User: What surface of the target does this binder cover? The target is a rubredoxin-like domain-containing protein, and the binder is a 63-residue minibinder.

Target sequence: MNEYKLYKCQICGDPYLGDDAPINCPYCGAKKHYFVDAHDYVNKFEQENNFSREEQDNFKAALDIEIGNASFYKAAAESSAEDIHKWLFKALMKVESEHASIFSKHLKIIKPALFDVEASTDGEVNLQESHRREQIAIESYREFAEAATSPRAREVFSALVEIENDHLGLED

Starting binder: KTKKDKAKAIIKMLAGKIYEEANEELEEIFAPEEVDEEKLKELMDKVFEYNDEMDEERKEKFQ

The two are predicted to dock like this:
Amino acid sequence: MNEYKLYKCQICGDPYLGDDAPINCPYCGAKKHYFVDAHDYVNKFEQENNFSREEQDNFKAALDIEIGNASFYKAAAESSAEDIHKWLFKALMKVESEHASIFSKHLKIIKPALFDVEASTDGEVNLQESHRREQIAIESYREFAEAATSPRAREVFSALVEIENDHLGLED
Amino acid sequence: KTKKDKAKAIIKMLAGKIYEEANEELEEIFAPEEVDEEKLKELMDKVFEYNDEMDEERKEKFQ
């Protein structure tokens, strides 16, 4: 007997209604183990996190990375000639946009708008640029996680390292 | 990675519950060595539609 339960992702805070938590959060990509029963959910956007100045600066840098990547993926989805590339970049754009929301909420600002970026009509060229961007994100978020002094900042950056590594694997 | 592998990964990203609950439709599309492009496109349209519906439900139900 499978009854639906309400889960929440501890990374992005988004709800999921189902008989079990999903393999990945369909909004931010976080692994299944970040889901909790909604009754156990702690809203870490509204708790007192006491982010250091370095952590705030790192959130700002991460937000810039996510907005830039989402902007590129939007352009790549629109420009790539083949459907498989259009689908991939549209999916990546949606996830990166959710990551930008996470950082904007912690910074207590309105999420910046995406901006115009040029992308190739050749989806393989766009995959090369995607790989480069994902590697930069992984390196940056690994460093930010290592520098983090608050539990929440370390948790968010660590989760995103995992998510960006999943994205990198899509190109292989 | 093959197109098939990439499509599976996109489904996992956006609609993991469907992927976990693999059914005859997923098997029919992905079992052949070469995928039927029209069926794959129909599946991907459903995946994005499912993800969009979840996003709309999230905004309405949990604001």

Reply: It covers a helical patch including target I84, W87, L88, A91 and K94, and a neighbouring region of strand and loop including target D14, P15, Y16, P26 and Y27. The binder's first and third helices supply most of the contact. All structures and binding effects here are predicted by computation, not measured.

User: What happens to affinity when L14N and Y50F are introduced into the binder?

Reply: Predicted affinity falls sharply. Binder L14, in the first helix, rests against target A91, while Y50, in the third, has no stable target contact. The variant cannot be placed reliably on the target. A polar asparagine may suit that nonpolar contact poorly, but this step does not separate the substitutions. The starting design remains the current lead.

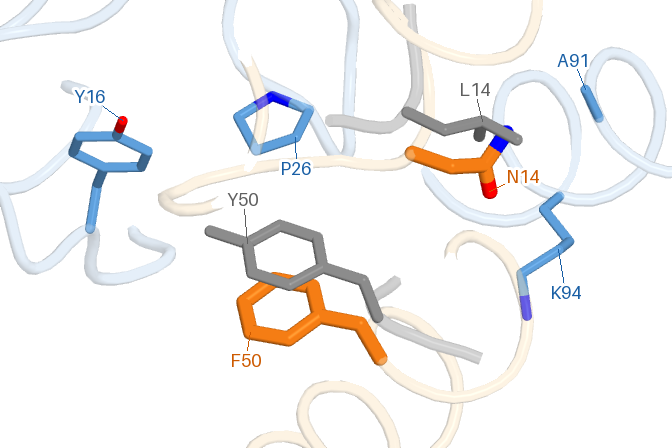
L14N and Y50F with target Y16, P26, A91 and K94, showing old side chains in gray, new ones in orange and target residues in blue. Only one of the repeated predictions is pictured each time, with dashes for its possible hydrogen bonds; a bond that most other predictions lack is treated as absent in the text.

User: Does the D55V variant bind more tightly or more loosely than the current lead?

Reply: Much more tightly, by prediction. Binder D55, in the third helix, only grazes target Y27, whereas valine settles against it. A small nonpolar side chain probably suits the aromatic ring better than a carboxylate does. Binder K17 also gains a backbone hydrogen bond to target Y16. D55V is carried forward.

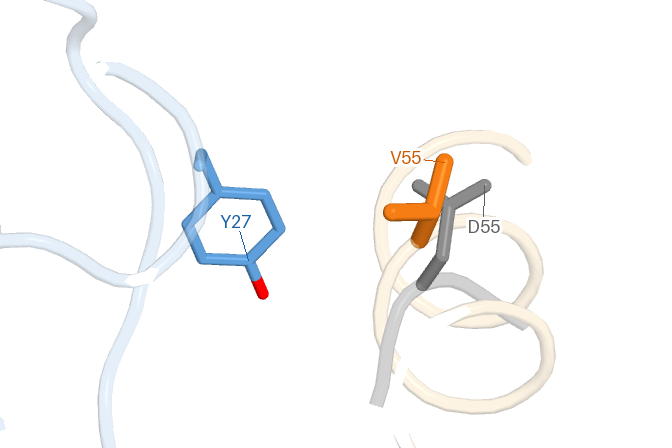
D55V with target Y27.

User: Should I expect L40N to boost binding?

Reply: No, expect a steep decline. Binder L40, in the third helix, lies against target W87, and with asparagine there is no dependable bound arrangement. The large indole ring plausibly needs a hydrophobic neighbour here. L40 stays.

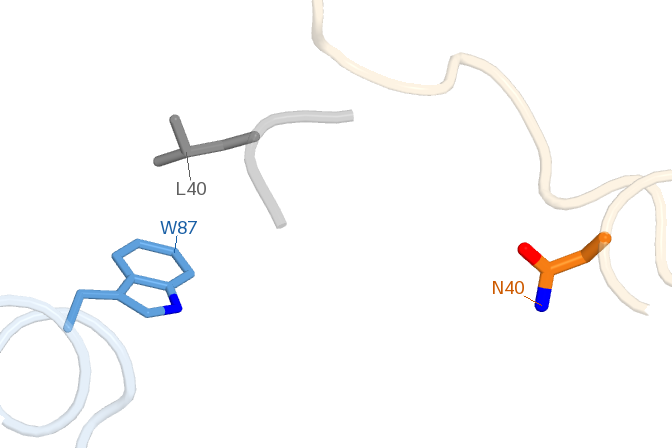
L40N with target W87, the variant laid onto the earlier design's pose.

User: What happens to binding in the F48W variant?

Reply: It is predicted to go down a long way. Binder F48, in the third helix, nestles among target W87, K90, A91 and K94. The variant's placement is uncertain, so its contacts are unknown, but tryptophan may be the wrong shape for this site. F48 stays.

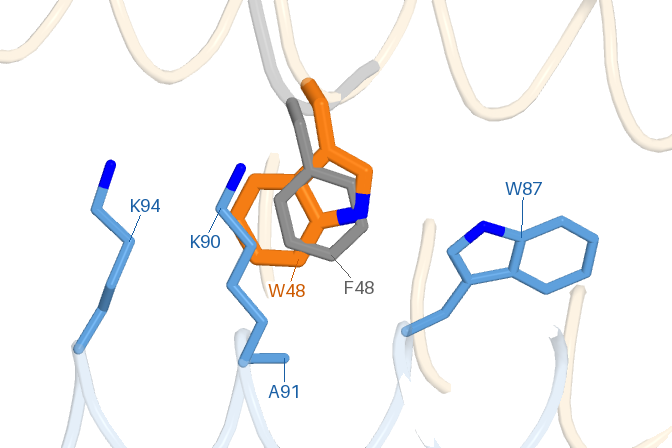
F48W with target W87, K90, A91 and K94.

User: Does N51Y bring about stronger binding than that of the current lead?

Reply: No, modelled binding weakens. Binder N51, in the third helix, hydrogen-bonds to target K94 and the backbone of target P26. Tyrosine still leans on K94 but makes neither bond, which suggests that the compact amide is useful as a polar link. Binder K17 also trades its bond to target Y16 for one to the backbone of target L17. N51 is retained.

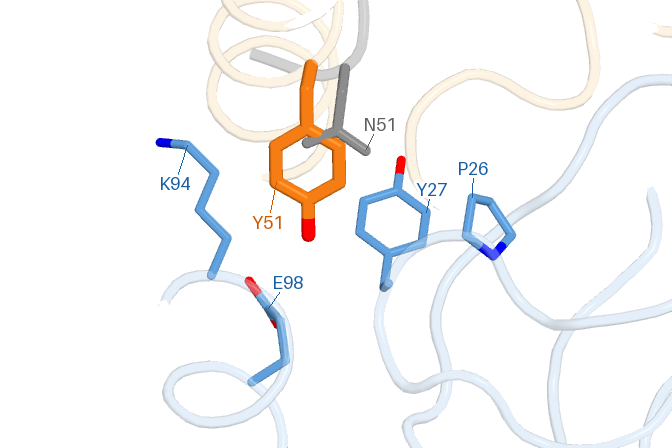
N51Y with target P26, Y27, K94 and E98.

User: Suppose someone swaps in I18L. Is that an upgrade for binding?

Reply: No, the prediction is more of a wash. Binder I18, in the loop after the first helix, makes a backbone hydrogen bond to target Y16, while leucine has no lasting target contact. That bond appears dispensable in this design. The current lead keeps I18.

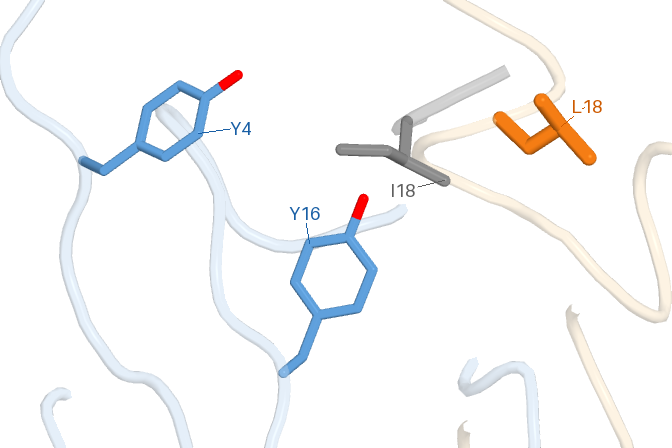
I18L with target Y4 and Y16.

User: What happens to affinity when M13A is introduced?

Reply: Computed affinity falls steeply. Binder M13 reaches from the first helix to target A91, L92 and V95. Alanine loses those contacts and merely skims target C25 and P26. Its methyl group is probably too short to cover the hydrophobic patch, and M13 stays.

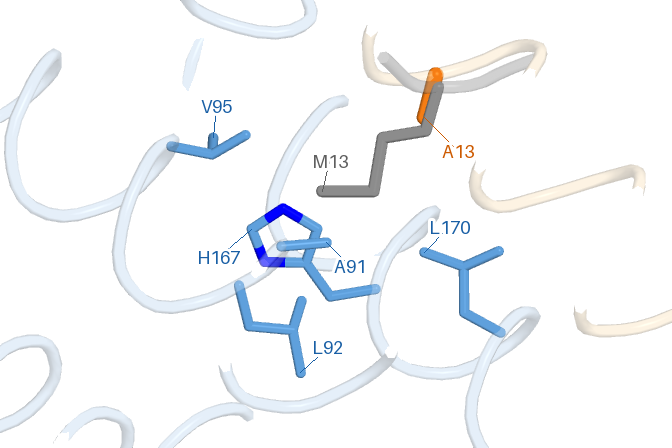
M13A with target A91, L92, V95, H167 and L170.

User: Does the L14W variant bind more tightly or more loosely than the current lead?

Reply: Far more loosely, according to the prediction. Binder L14 sits against target A91, but the tryptophan variant has no trustworthy bound position. The space beside A91 may be too tight for an indole, however hydrophobic it is. The substitution is dropped.

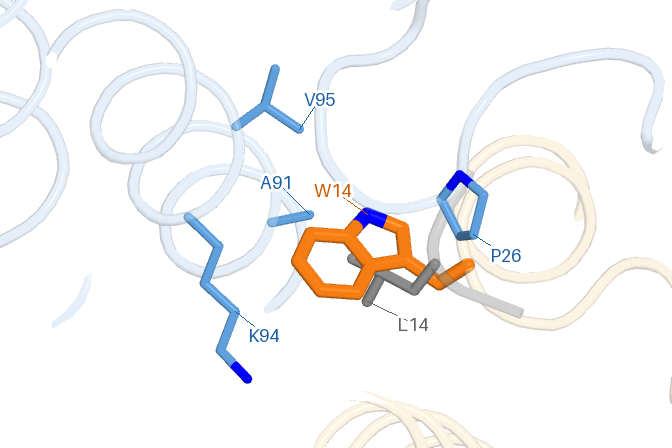
L14W with target P26, A91, K94 and V95.

User: Should I expect L14I to boost binding?

Reply: Yes, a boost is predicted. Isoleucine meets target A91 as leucine does, and binder N51 loses its hydrogen bond to the backbone of target P26, so the contacts do not explain the gain. The same bulk with different branching may simply fit better. L14I joins D55V in the current lead.

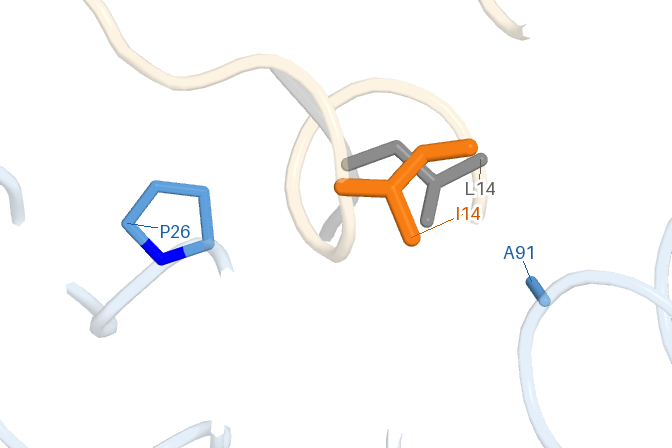
L14I with target P26 and A91.

User: What happens to binding in the variant with F48M and R58G?

Reply: It is expected to go down sharply. Both positions lie in the binder's third helix. Methionine keeps the contacts of F48 with target W87 and K90 but loses A91 and K94. Binder R58 lies against target D14, P15 and Y27 and forms salt bridges with D14 and E98, whereas glycine hardly reaches P15 and Y27.

Elsewhere, binder Y19 meets target I23, binder Q63 hydrogen-bonds to target D14, and binder N51 regains its bond to target P26. These gains apparently cannot offset the losses. Either substitution could be responsible, and neither is kept.

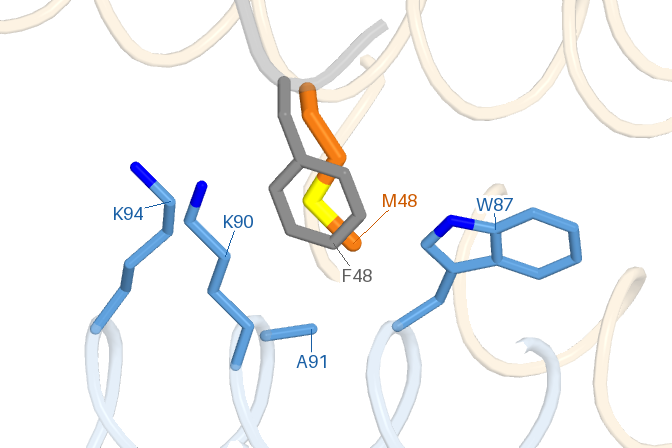
F48M with target W87, K90, A91 and K94.

User: Does M54E bring about stronger binding than that of the current lead?

Reply: No, predicted binding weakens greatly. Binder M54, in the third helix, covers target P26 and Y27, while glutamate makes only glancing contact with Y27. These rings offer a largely nonpolar surface, where a charge is probably costly to bury. M54 stays.

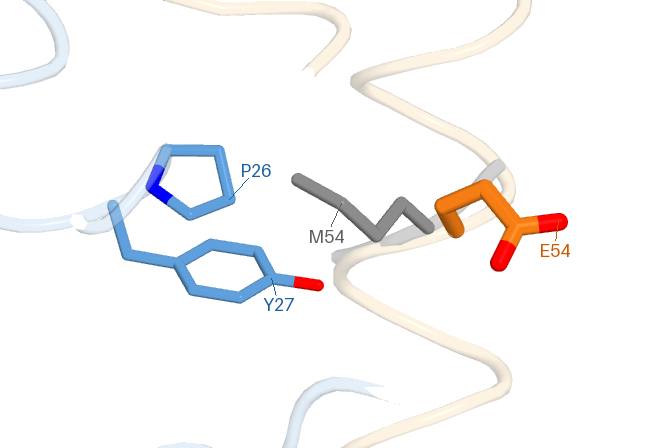
M54E with target P26 and Y27.

User: Suppose someone swaps in F48I. Is that an upgrade?

Reply: No, it is a large predicted downgrade. Binder F48 spans target W87, K90, A91 and K94, whereas the isoleucine variant has no convincing bound arrangement. A shorter, branched side chain probably cannot reproduce the reach and flat face of the phenyl ring. The current lead is unchanged.

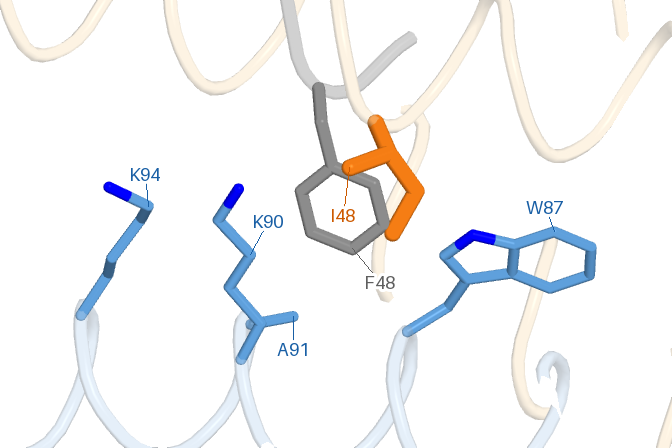
F48I with target W87, K90, A91 and K94.

User: What happens to affinity when I18L and E21R are introduced together?

Reply: Modelled affinity falls a long way. Binder I18 now touches target Y4 as well as bonding to Y16, and leucine holds neither contact. Binder E21, in the second helix, sits near the like charge of target D19, while arginine just brushes target Y4.

Removing a repulsion might seem helpful, but no salt bridge takes its place. The neutral result for I18L in an earlier design casts suspicion on E21R or the combination, though the contacts do not settle the cause. Both are dropped.

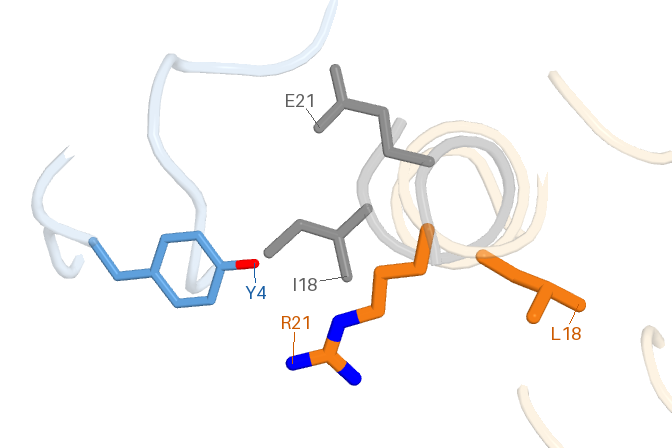
I18L and E21R with target Y4, the old binder laid onto the new pose.

User: With K17P and F62Y, is binding tighter or looser than for the current lead?

Reply: Tighter, by prediction. In the loop after the binder's first helix, K17 makes a backbone hydrogen bond to target Y16, while proline rests against that residue instead. Near the binder's C-terminus, tyrosine keeps the contacts of F62 with target L6 and P15. Binder K6 also gains contact with target H85, and binder N51 recovers its bond to the backbone of target P26.

Proline may steady the loop, but this step cannot assign credit to either substitution. Both are carried forward alongside L14I and D55V.

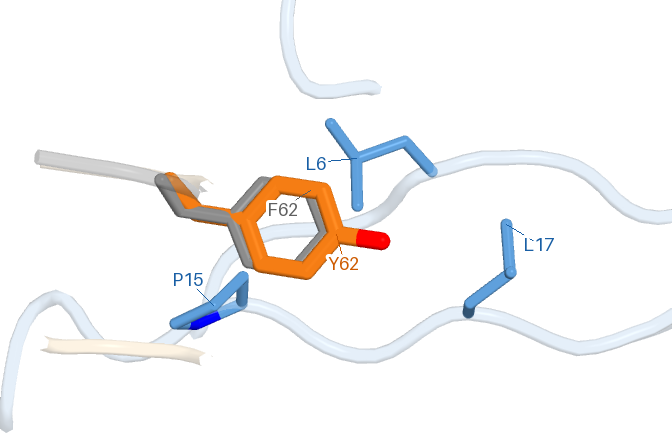
F62Y with target L6, P15 and L17.

User: Should I expect K12V to boost binding?

Reply: No, expect essentially no change. Binder K12, in the first helix, only skirts target I23 and N24, and valine has similarly faint contact with N24. Binder Y62 loses contact with target L6 at no evident net cost. Position 12 seems peripheral, and K12 stays.

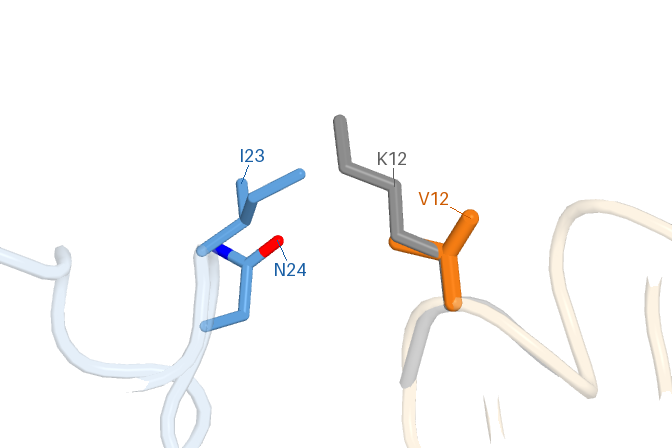
K12V with target I23 and N24.

User: What happens to binding in the variant with K6L and G16I?

Reply: It is predicted to stay about where it is. Binder K6, in the first helix, lies along target I84, H85 and L88 and forms a salt bridge with E124, while leucine retains only I84. In the binder's loop, G16 grazes target Y16 and P26, whereas isoleucine makes fuller contact with target I23 and P26.

Binder M13 gains target V95, and binder M54 gains a backbone hydrogen bond to target Y27. Binder K1 loses its packing against target D172, and binder N51 its bond to target P26. The gains and losses may cancel, or may each matter little. Neither substitution is kept.

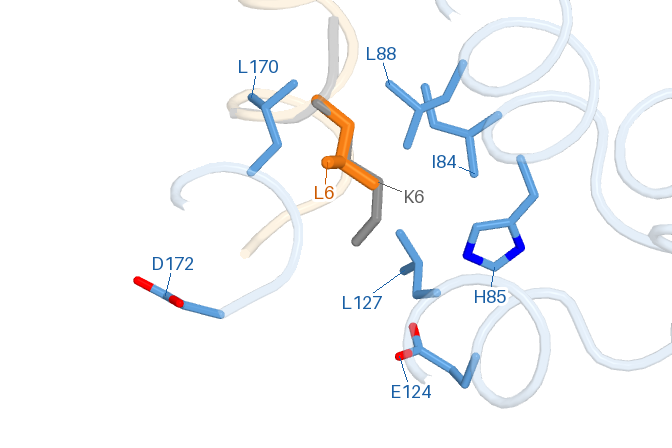
K6L with target I84, H85, L88, E124, L127, L170 and D172.

User: Does K6D bring about stronger binding than that of the current lead?

Reply: No, computed binding roughly matches it. Aspartate keeps contact with target I84 but gives up H85, L88 and the salt bridge with E124. Since even a charge reversal is tolerated, that bridge probably contributes little, as is common for ion pairs exposed to water. Binder K6 stays.

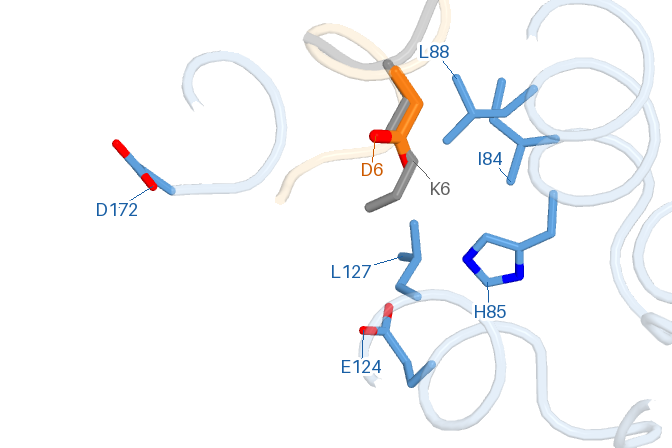
K6D with target I84, H85, L88, E124, L127 and D172.

User: Suppose someone swaps F48W into the current lead as it now stands. Is that an upgrade?

Reply: No, a downgrade is predicted. In this background tryptophan can be placed, and it keeps target K90, A91 and K94 but loses W87. Binder D52 loses its salt bridge with target K94, and binder N51 its bond to target P26, although binder M13 gains target V95 and binder P17 gains target P26. The larger ring may disturb the fit of its neighbours. F48 is retained.

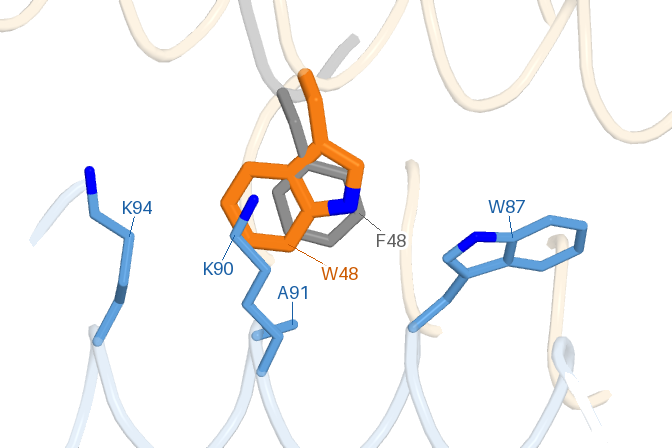
F48W with target W87, K90, A91 and K94.

User: What happens to affinity when I14W and G16L are introduced?

Reply: Predicted affinity falls sharply. Tryptophan keeps the contact of binder I14 with target A91 and adds V95, while leucine loses even the faint contacts of binder G16 with target Y16 and P26. Binder M13 shifts from target A91 to L170, and binder K6 leaves target H85 and L88.

Crowding by tryptophan would agree with the L14W result, but G16L may contribute too. Neither is kept.

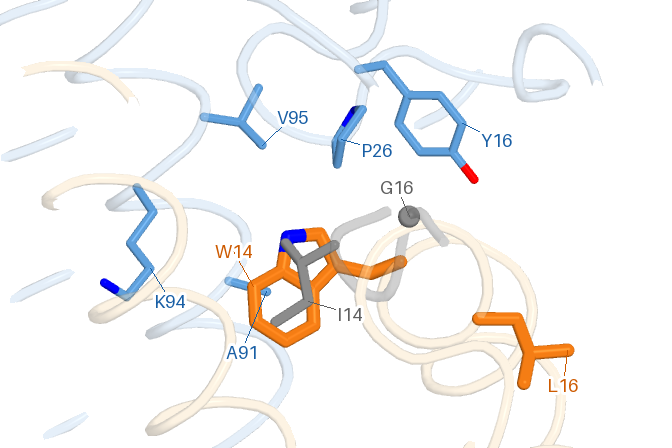
I14W and G16L with target Y16, P26, A91, K94 and V95.

User: Which design is best overall?

Reply: It is the one carrying L14I, K17P, D55V and F62Y. Its predicted binding is far better than that of the starting design, and its interface is modelled with confidence.

Final binder: KTKKDKAKAIIKMIAGPIYEEANEELEEIFAPEEVDEEKLKELMDKVFEYNDEMVEERKEKYQ

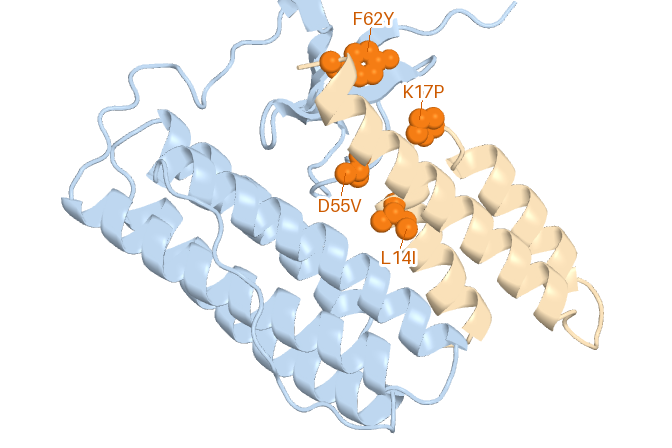
The whole final complex, with the target in pale blue, the binder in pale orange and the side chains that differ from the start as orange spheres.

User: What does this target want from a binder?

Reply: On the target's helical patch, the predictions favor closely fitted hydrophobic side chains: binder L40 against target W87, binder M13 against target A91 and L92, binder I14 against target A91, and binder F48 among target W87, K90, A91 and K94. Shape matters, since isoleucine outperforms leucine at position 14, and phenylalanine outperforms both tryptophan and isoleucine at 48.

At the target's P26 and Y27 loop, they favor nonpolar cover from binder M54 and V55, with the small amide of binder N51 linking that loop to target K94. Binder R58 pairs with target D14 and E98, though its contribution is not isolated. Binder P17 and Y62 are favored as a pair, while positions 6 and 12 tolerate the substitutions tried.

In the binder, the predictions argue against asparagine at 40, a negative charge at 54 or 55, shortening M13 to alanine, tryptophan at 14 or 48, and a bulky ring in place of the hydrogen-bonding amide at 51.